# Side-chain substitutions in a minibinder against a periplasmic heavy metal sensor

The site on this periplasmic heavy metal sensor from Acidobacteriaceae posed a problem of mixed chemistry. Aromatic and aliphatic side chains lay among lysines, arginines and glutamines, on helices bordered by a proline-containing loop. A binder had to cover the nonpolar surface while accommodating its polar neighbours.

Target sequence: MTGNSTASGSSSGSGVQFGPPRRWWDDKSAMKTVGISSEQKKNMDAIFDANKPAILSSYQSFLKEQSKLSAISKNSQADKASLFAQIDAVNQARASLQKTVAQMYLEIRQVMSSQQIEKLEKLQ

Starting 76-residue minibinder: DDVREFIKELMRKVRKALKDISDDDDDDDKWFIKQLLKEMLKVLESLLNNSGFFSKEIIEEFENIAEFIIDVVKST

Predicted structure:
């Protein structure tokens, strides 16, 4: 219901290429379909835990910059330069967030075979 | 106003996540996650109550944050 992108391999918009960093390997149905071993699941859990602090910190920074933009938008006297600078700051924080998510996504895929990756992409 | 309804639905999801997190304040990770969710609610409320500058991509990013935090809570 959210209006998000539909299928893997489809364009999801300019900045949401990887989707949310979900723990899809916790879903027993997805594990069986993709063929994830218990050792692979253990490695994926470790990768998630290792990347969690950087991703959470990036989310915090994004929320802070968005809060500043919201404060500027309430000020009817805000000048154009301040508004545009804060829009840039939000987009920089968003780009950094996408990089931390992409890092985890790539590490997860590195523990998978190409056949497993193909099966995962068909599920998504 | 489809964007307003999307924001309201996301706020509902975030409030549920806050409710599902233990009230035990001894856990620093849970405390930090609660603060992130509370901060997100403040931003979303600001967007609903004022003509804020936002795009669909930014609102979708809030949903991604919420889903990640839900996964963090489930993994702990």
């Amino acid at each position: 219901m959210t209006g998000n992108s539909t299928a893997s391999g489809s364009s999801s918009g300019s900045g949401v290429q990887f989707g949310p960093p979900r723990r899809w390997w916790d879903d027993k149905s997805a594990m069986k379909t993709v063929g994830i071993s218990s050792e692979q699941k253990k490695n994926m859990d470790a990768i998630f835990d290792a990347n969690k602090p950087a991703i959470l910190s990036s989310y915090q920074s994004f929320l802070k910059e968005q809060s500043k933009l919201s404060a500027i938008s309430k000020n009817s006297q805000a000048d154009k330069a301040s508004l545009f600078a804060q829009i840039d700051a939000v987009n920089q924080a968003r780009a950094s967030l996408q990089k931390t998510v992409a890092q985890m996504y790539l590490e997860i895929r590195q523990v998978m075979s190409s056949q497993q990756i193909e099966k995962l992409e068909k599920l998504q | 106003d489809d964007v307003r309804e999307f924001i309201k639905e996301l706020m509902r999801k975030v409030r549920k996540a806050l409710k599902d997190i233990s009230d035990d304040d001894d856990d620093d990770d849970k405390w930090f996650i609660k603060q992130l969710l509370k901060e997100m609610l403040k931003v979303l409320e600001s967007l609903l109550n004022n003509s804020g500058f936002f795009s669909k991509e930014i609102i979708e990013e809030f949903e991604n944050i919420a889903e990640f935090i839900i996964d963090v809570v489930k993994s702990t």

All structures and binding outcomes came from computation, and none from measurement. Each variant was made from the best design so far, termed the parent, and compared with it. All mutations were in the binder, which met the target mainly through its second and third helices.

## Asparagine 50 to aspartate and phenylalanine 68 to isoleucine

Loop residue Asn50 touched target Lys74, while Phe68 in helix 3 lay among target Pro21, Phe48, Lys52, Ile55, Leu56 and Tyr59. Together, the mutations tended to worsen predicted binding. The variant could not be placed reliably on the target, and neither mutation could be singled out.

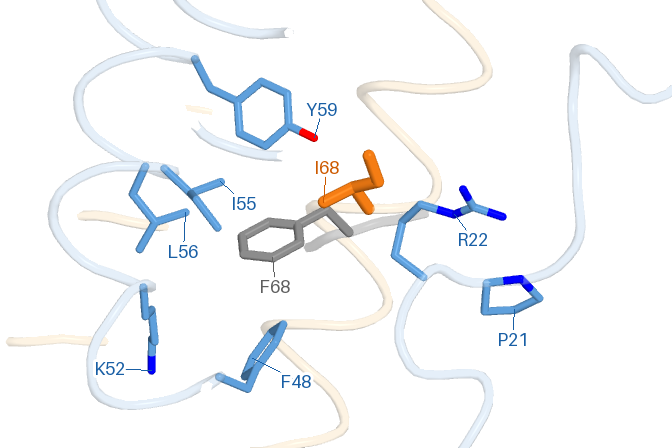
Phenylalanine 68 to isoleucine, with the old side chain gray, the new one orange and target residues, including Phe48, Leu56 and Tyr59, blue. Each close-up shows one of several predicted models, with close polar atoms joined by dashes; the text goes by what most predictions agree on, which may be fewer bonds.

## Isoleucine 65 to valine and valine 72 to isoleucine

In helix 3, Ile65 contacted target Tyr59, Phe62 and Leu63, and Val72 contacted target Phe48 and Lys52. Judged against the parent, the modelled hold was neither firmer nor looser, so the parent stayed. Val65 kept only target Tyr59, Ile72 added target Leu56, and binder Asp71 lost contacts with the target loop. Gains and losses may have cancelled.

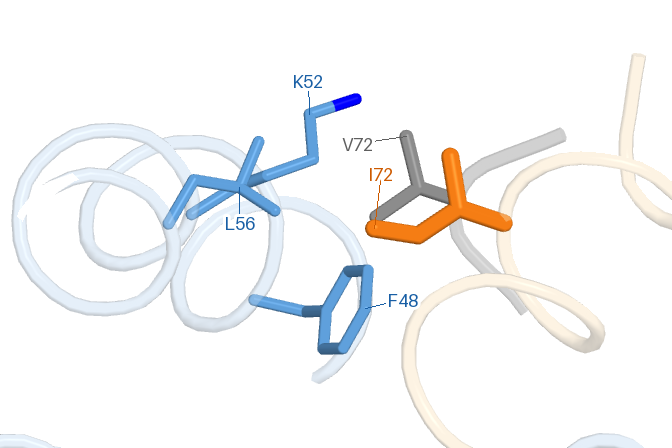
Valine 72 to isoleucine, beside target Phe48, Lys52 and Leu56.

## Phenylalanine 68 to threonine

The Phe68 ring spanned the target surface from Pro21 to Phe48 and Tyr59. With threonine there, predicted affinity fell. No dependable bound structure emerged, but a small polar side chain probably could not cover this largely hydrophobic patch.

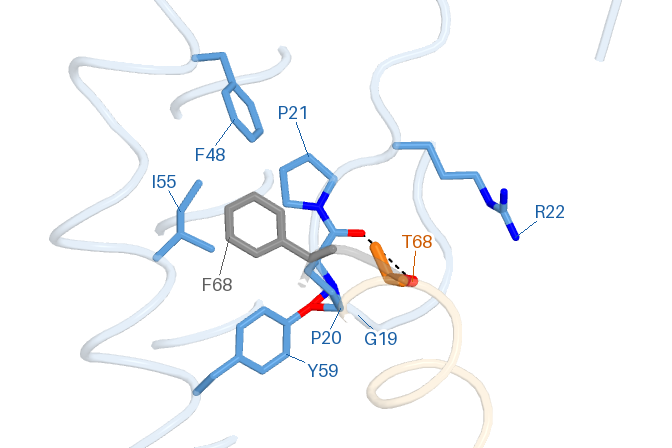
Phenylalanine 68 to threonine, near target Pro21, Phe48, Ile55 and Tyr59.

## Glycine 52 to serine

Gly52, in a binder loop, only grazed target Ser73. When it became serine, computed binding stayed put, and the mutation was not kept. Ser52 made no persistent contact, although binder Ile58 reached target Arg94. The position appeared peripheral.

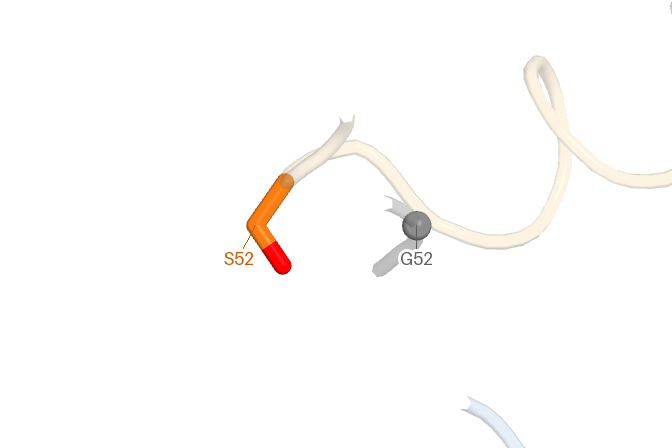
Glycine 52 to serine, with the old binder overlaid on the new pose and no target residue near enough to draw.

## Asparagine 64 to serine and aspartate 71 to tyrosine

In helix 3, Asn64 touched target Pro20, while Asp71 formed a salt bridge with target Arg22 and a hydrogen bond to the backbone of target Arg23. The pair weakened predicted binding. The bound arrangement was uncertain; removing a carboxylate beside arginines was a plausible cause, but was not tested alone.

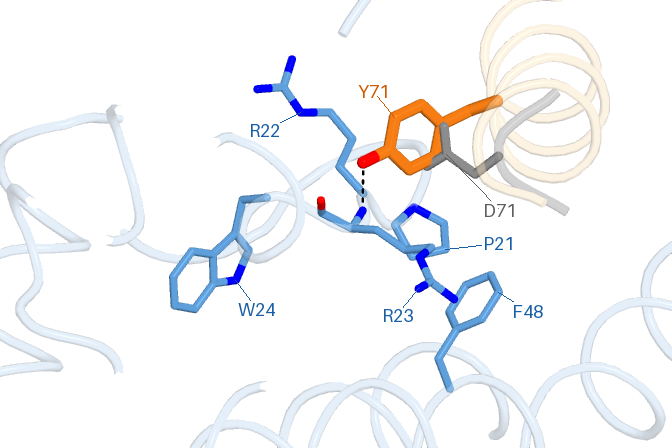
Aspartate 71 to tyrosine, near target Arg22, Arg23 and Trp24.

## Phenylalanine 68 to isoleucine

This time Phe68, whose target partners included Phe48, Ile55 and Leu56, became isoleucine alone. Predicted binding was worse than the parent's, with no trustworthy placement on the target. Since threonine had also been unfavourable, the ring's size and flat shape probably mattered beyond simple hydrophobicity.

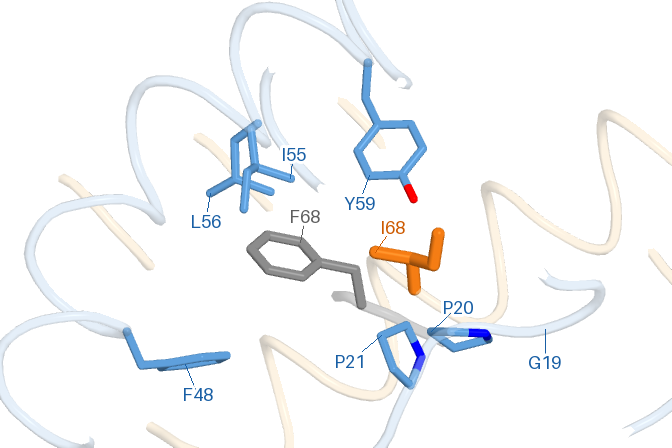
Phenylalanine 68 to isoleucine, among target Pro20, Pro21, Phe48 and Tyr59.

## Glutamate 39 to leucine

Glu39 in helix 2 made only glancing contact with target Leu63 and Lys64. Leucine tended to improve predicted binding, and this variant became the parent. Leu39 rested against target Leu63, suggesting that a nonpolar partner suited that side chain better than a carboxylate, even with a lysine nearby.

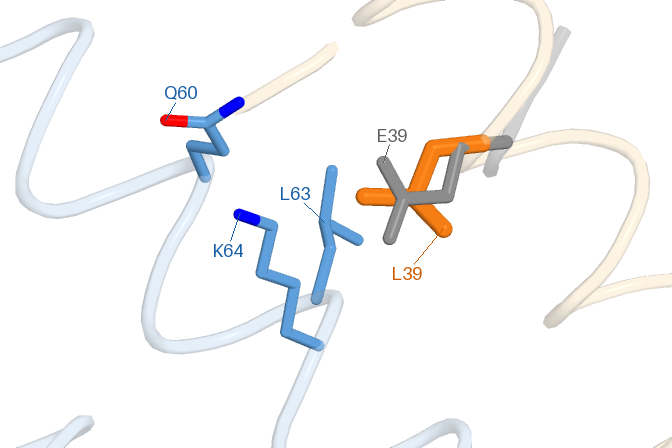
Glutamate 39 to leucine, beside target Gln60, Leu63 and Lys64.

## Glutamate 63 to asparagine and valine 72 to isoleucine

Glu63 in helix 3 had no regular target partner, while Val72 touched target Phe48 and Lys52. Relative to the parent, the modelled hold was firmer, and both mutations were carried forward. Asn63 remained unengaged, Ile72 added target Leu56, and binder Asp71 lost its backbone hydrogen bond to target Arg23. The extra nonpolar contact may have helped, although removal of the charge could also have contributed.

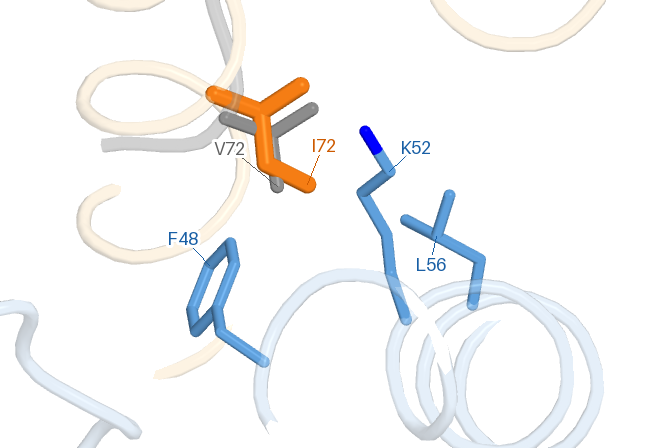
Valine 72 to isoleucine, with target Phe48, Lys52 and Leu56.

## Isoleucine 65 to valine

Ile65 lay against target Tyr59, Phe62 and Leu63. With valine there, computed affinity fell. The shorter side chain no longer reached target Leu63 and probably left the space underfilled. This supported the idea that Ile72 had earlier offset the cost of Val65.

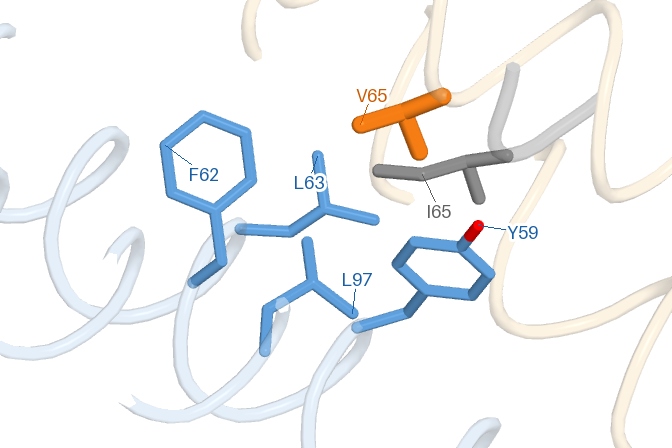
Isoleucine 65 to valine, near target Tyr59, Phe62, Leu63 and Leu97.

## Phenylalanine 62 to tryptophan

The binder's Phe62, in helix 3, met the target's Phe62, Leu63 and Gln66. When it became tryptophan, predicted binding went down sharply. Trp62 lost target Leu63, and binder Phe68 lost target Leu56 and Tyr59. Although other binder residues gained contact with Tyr59, the bulkier ring appeared to disrupt the fit.

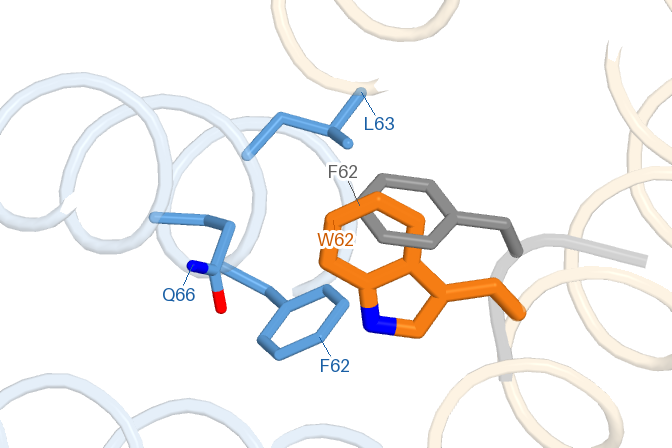
Phenylalanine 62 to tryptophan, beside target Phe62, Leu63 and Gln66.

## Isoleucine 65 to phenylalanine

Ile65, still adjoining target Tyr59, Phe62 and Leu63, was next made aromatic. The mutation greatly strengthened predicted binding and entered the parent. The binder shifted, and Phe65 contacted target Phe18, Gly19, Pro20, Tyr59 and Leu97, while binder Leu36 and Met40 also reached Tyr59. The ring probably bridged the target's loop and helices over a distance that isoleucine and valine could not span.

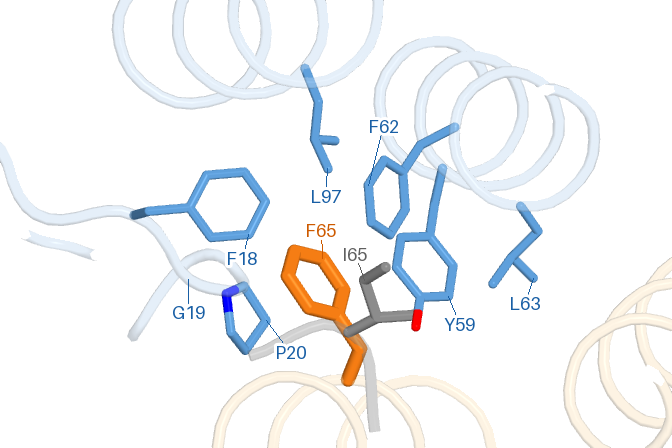
Isoleucine 65 to phenylalanine, among target Phe18, Gly19, Pro20, Tyr59 and Leu97.

## Asparagine 64 to serine

Asn64 leaned against target Pro20. Computed binding with serine was on par with that of the parent, which was retained. Ser64 kept the contact, so the amide seemed dispensable. This pointed toward Tyr71 as the liability in the earlier pair, though the parent had since changed.

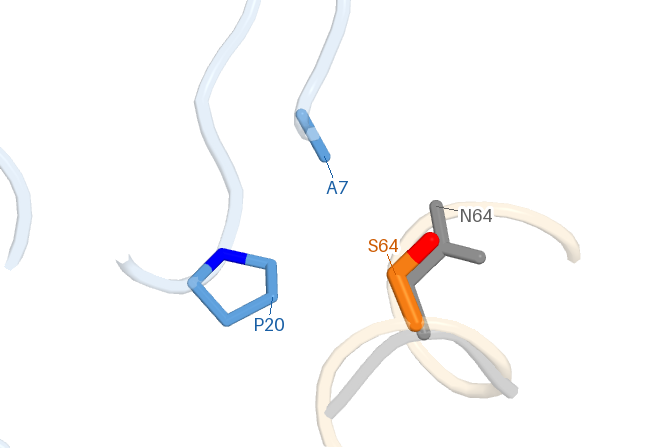
Asparagine 64 to serine, near target Ala7 and Pro20.

## Asparagine 50 to aspartate and glutamate 67 to glutamine

In this parent, Asn50 only brushed target Lys74, and Glu67 in helix 3 had no lasting target contact. The combination worsened predicted binding considerably. Neither new residue gained a partner, but the binder moved, and its Phe65 lost target Phe18 and Gly19. Contacts at the mutated positions did not explain the result.

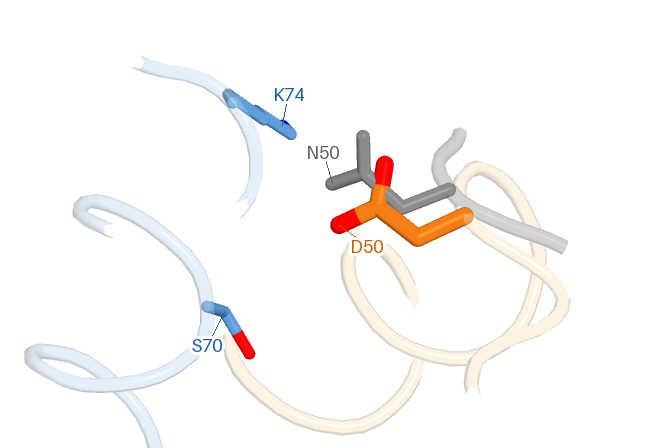
Asparagine 50 to aspartate, near target Ser70 and Lys74.

## Alanine 66 to leucine and phenylalanine 68 to isoleucine

Ala66 in helix 3 lacked a consistent partner, whereas Phe68 now touched target Pro20, Pro21, Phe48 and Leu56. Compared with the parent, the modelled hold was much looser. In a shifted complex, Leu66 skimmed target Tyr59 and Ile68 met only target Pro21 and Val101. Loss of the ring was the likelier cause, given the earlier result for Ile68 alone.

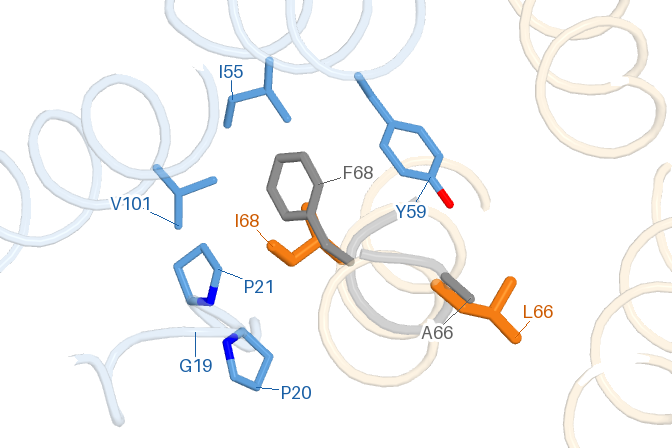
Phenylalanine 68 to isoleucine and alanine 66 to leucine, with the old binder overlaid on the new pose, near target Pro21, Tyr59 and Val101.

## Phenylalanine 65 to isoleucine and phenylalanine 68 to tryptophan

Both phenylalanines linked target Pro20 to the target helices, Phe65 reaching Tyr59 and Leu97, and Phe68 reaching Phe48 and Leu56. With both replaced, predicted affinity fell steeply. The binder repositioned, and Ile65 touched only target Tyr59 and Phe62. Trp68 made broad contacts, including target Met104 and a hydrogen bond to the backbone of target Pro21. These apparently could not make up for Phe65, although tryptophan's own effect was not isolated.

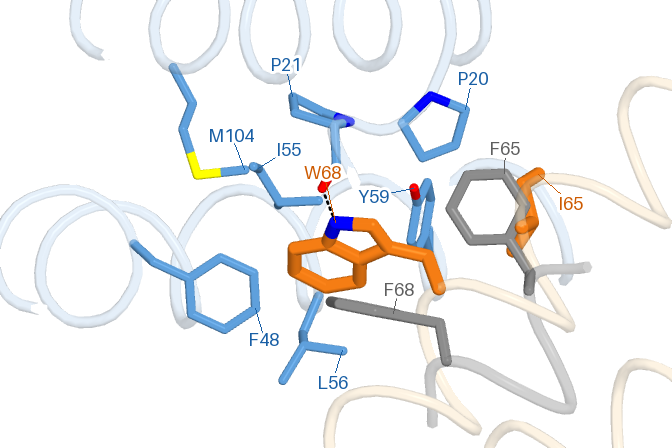
Phenylalanine 68 to tryptophan and phenylalanine 65 to isoleucine, among target Pro21, Phe48, Tyr59 and Met104.

## Glutamate 67 to glutamine

Glu67 had formed a salt bridge with target Arg22 in the starting design but had no stable partner in this parent. When it alone became glutamine, computed binding went down markedly, so this mutation could account for the earlier result with Asp50. Gln67 was also unengaged, yet the binder shifted, and its Glu61 and Phe65 lost target Phe18. Longer-range attraction to the target's arginines may have mattered, but direct contacts offered no explanation.

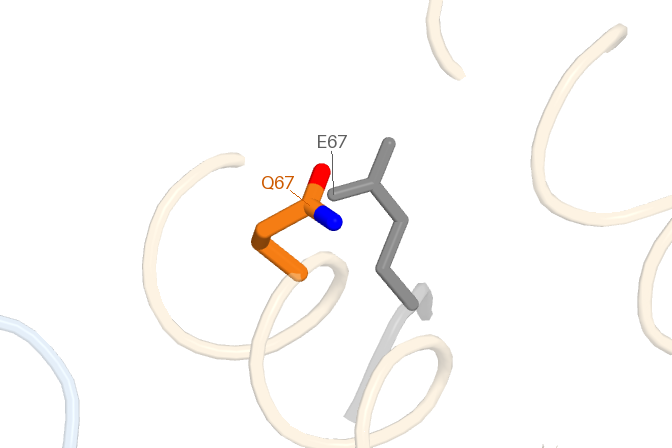
Glutamate 67 to glutamine, with no target residue close enough to draw.

## Phenylalanine 32 to tyrosine and isoleucine 69 to phenylalanine

Phe32 in helix 2 touched target Leu56 and Gln60, and Ile69 in helix 3 touched target Tyr59. The pair tended to leave predicted binding alone and was not kept. Tyr32 added a hydrogen bond to target Gln60 and Phe69 reached target Leu56, but rearranged contacts along helix 2 may have offset these gains.

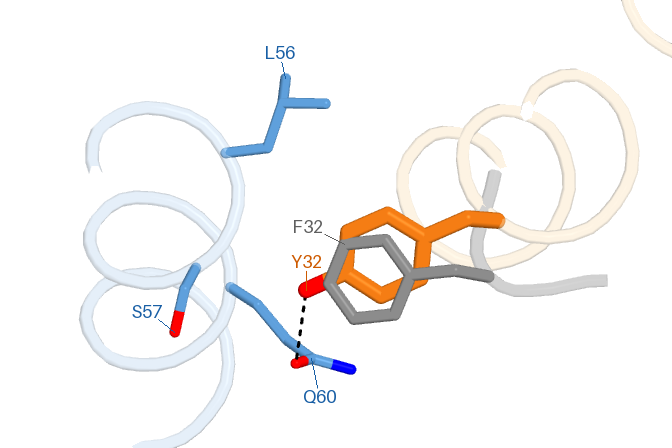
Phenylalanine 32 to tyrosine, beside target Leu56, Ser57 and Gln60.

## Phenylalanine 32 to tyrosine and alanine 66 to leucine

Phe32 again adjoined target Leu56 and Gln60, while Ala66 made no sustained contact. Judged against the parent, the modelled hold was about the same, and the parent stood. The binder shifted, Tyr32 again bonded to target Gln60, and Leu66 found no steady partner. The hydrogen bond may have added little because it merely replaced bonds to water.

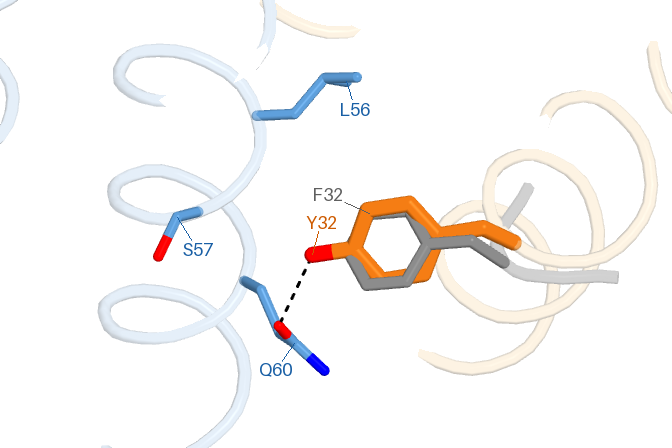
Phenylalanine 32 to tyrosine, with target Leu56, Ser57 and Gln60.

## The final design and the preferences of the site

The best design combined glutamate 39 to leucine, glutamate 63 to asparagine, isoleucine 65 to phenylalanine and valine 72 to isoleucine. It was predicted to bind far better than the starting design, and its interface was modelled with confidence.

Final sequence: DDVREFIKELMRKVRKALKDISDDDDDDDKWFIKQLLKLMLKVLESLLNNSGFFSKEIIEEFNNFAEFIIDIVKST

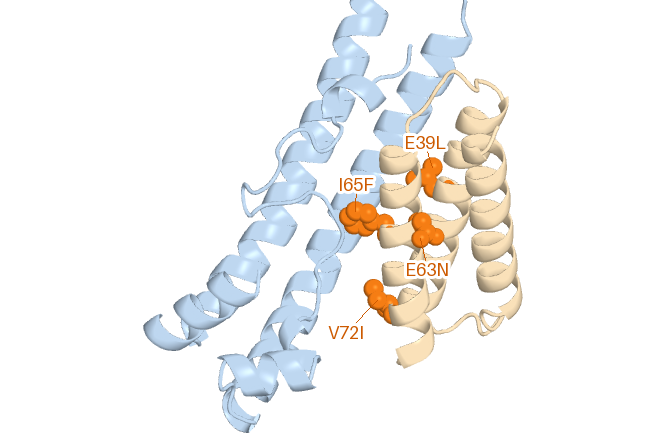
The final complex, with the target pale blue, the binder pale orange and side chains that differ from the start as orange spheres.

The predictions favoured a row of phenylalanines on binder helix 3: Phe62 against target Phe62 and Leu63, Phe65 between the target loop and Tyr59, and Phe68 against target Pro20, Pro21, Phe48 and Leu56. Nonpolar side chains surrounded this core. On helix 2, leucine was preferred to glutamate at position 39, and joined Phe32, Leu36, Met40 and Val43 in covering the target helix around Leu63. Ile72 extended the surface to target Leu56, though its benefit appeared only together with Asn63. At the polar rim, binder Glu61 paired with target Arg94, and binder Ser46 bonded to target Ser70.

The predictions disfavoured smaller aliphatic residues at binder position 65, isoleucine or threonine at 68, and tryptophan at 62. They also favoured keeping Glu67, despite its lack of a direct partner, and less certainly Asp71. Serine at 52 or 64 and the variants carrying Tyr32 were tolerated without a predicted gain.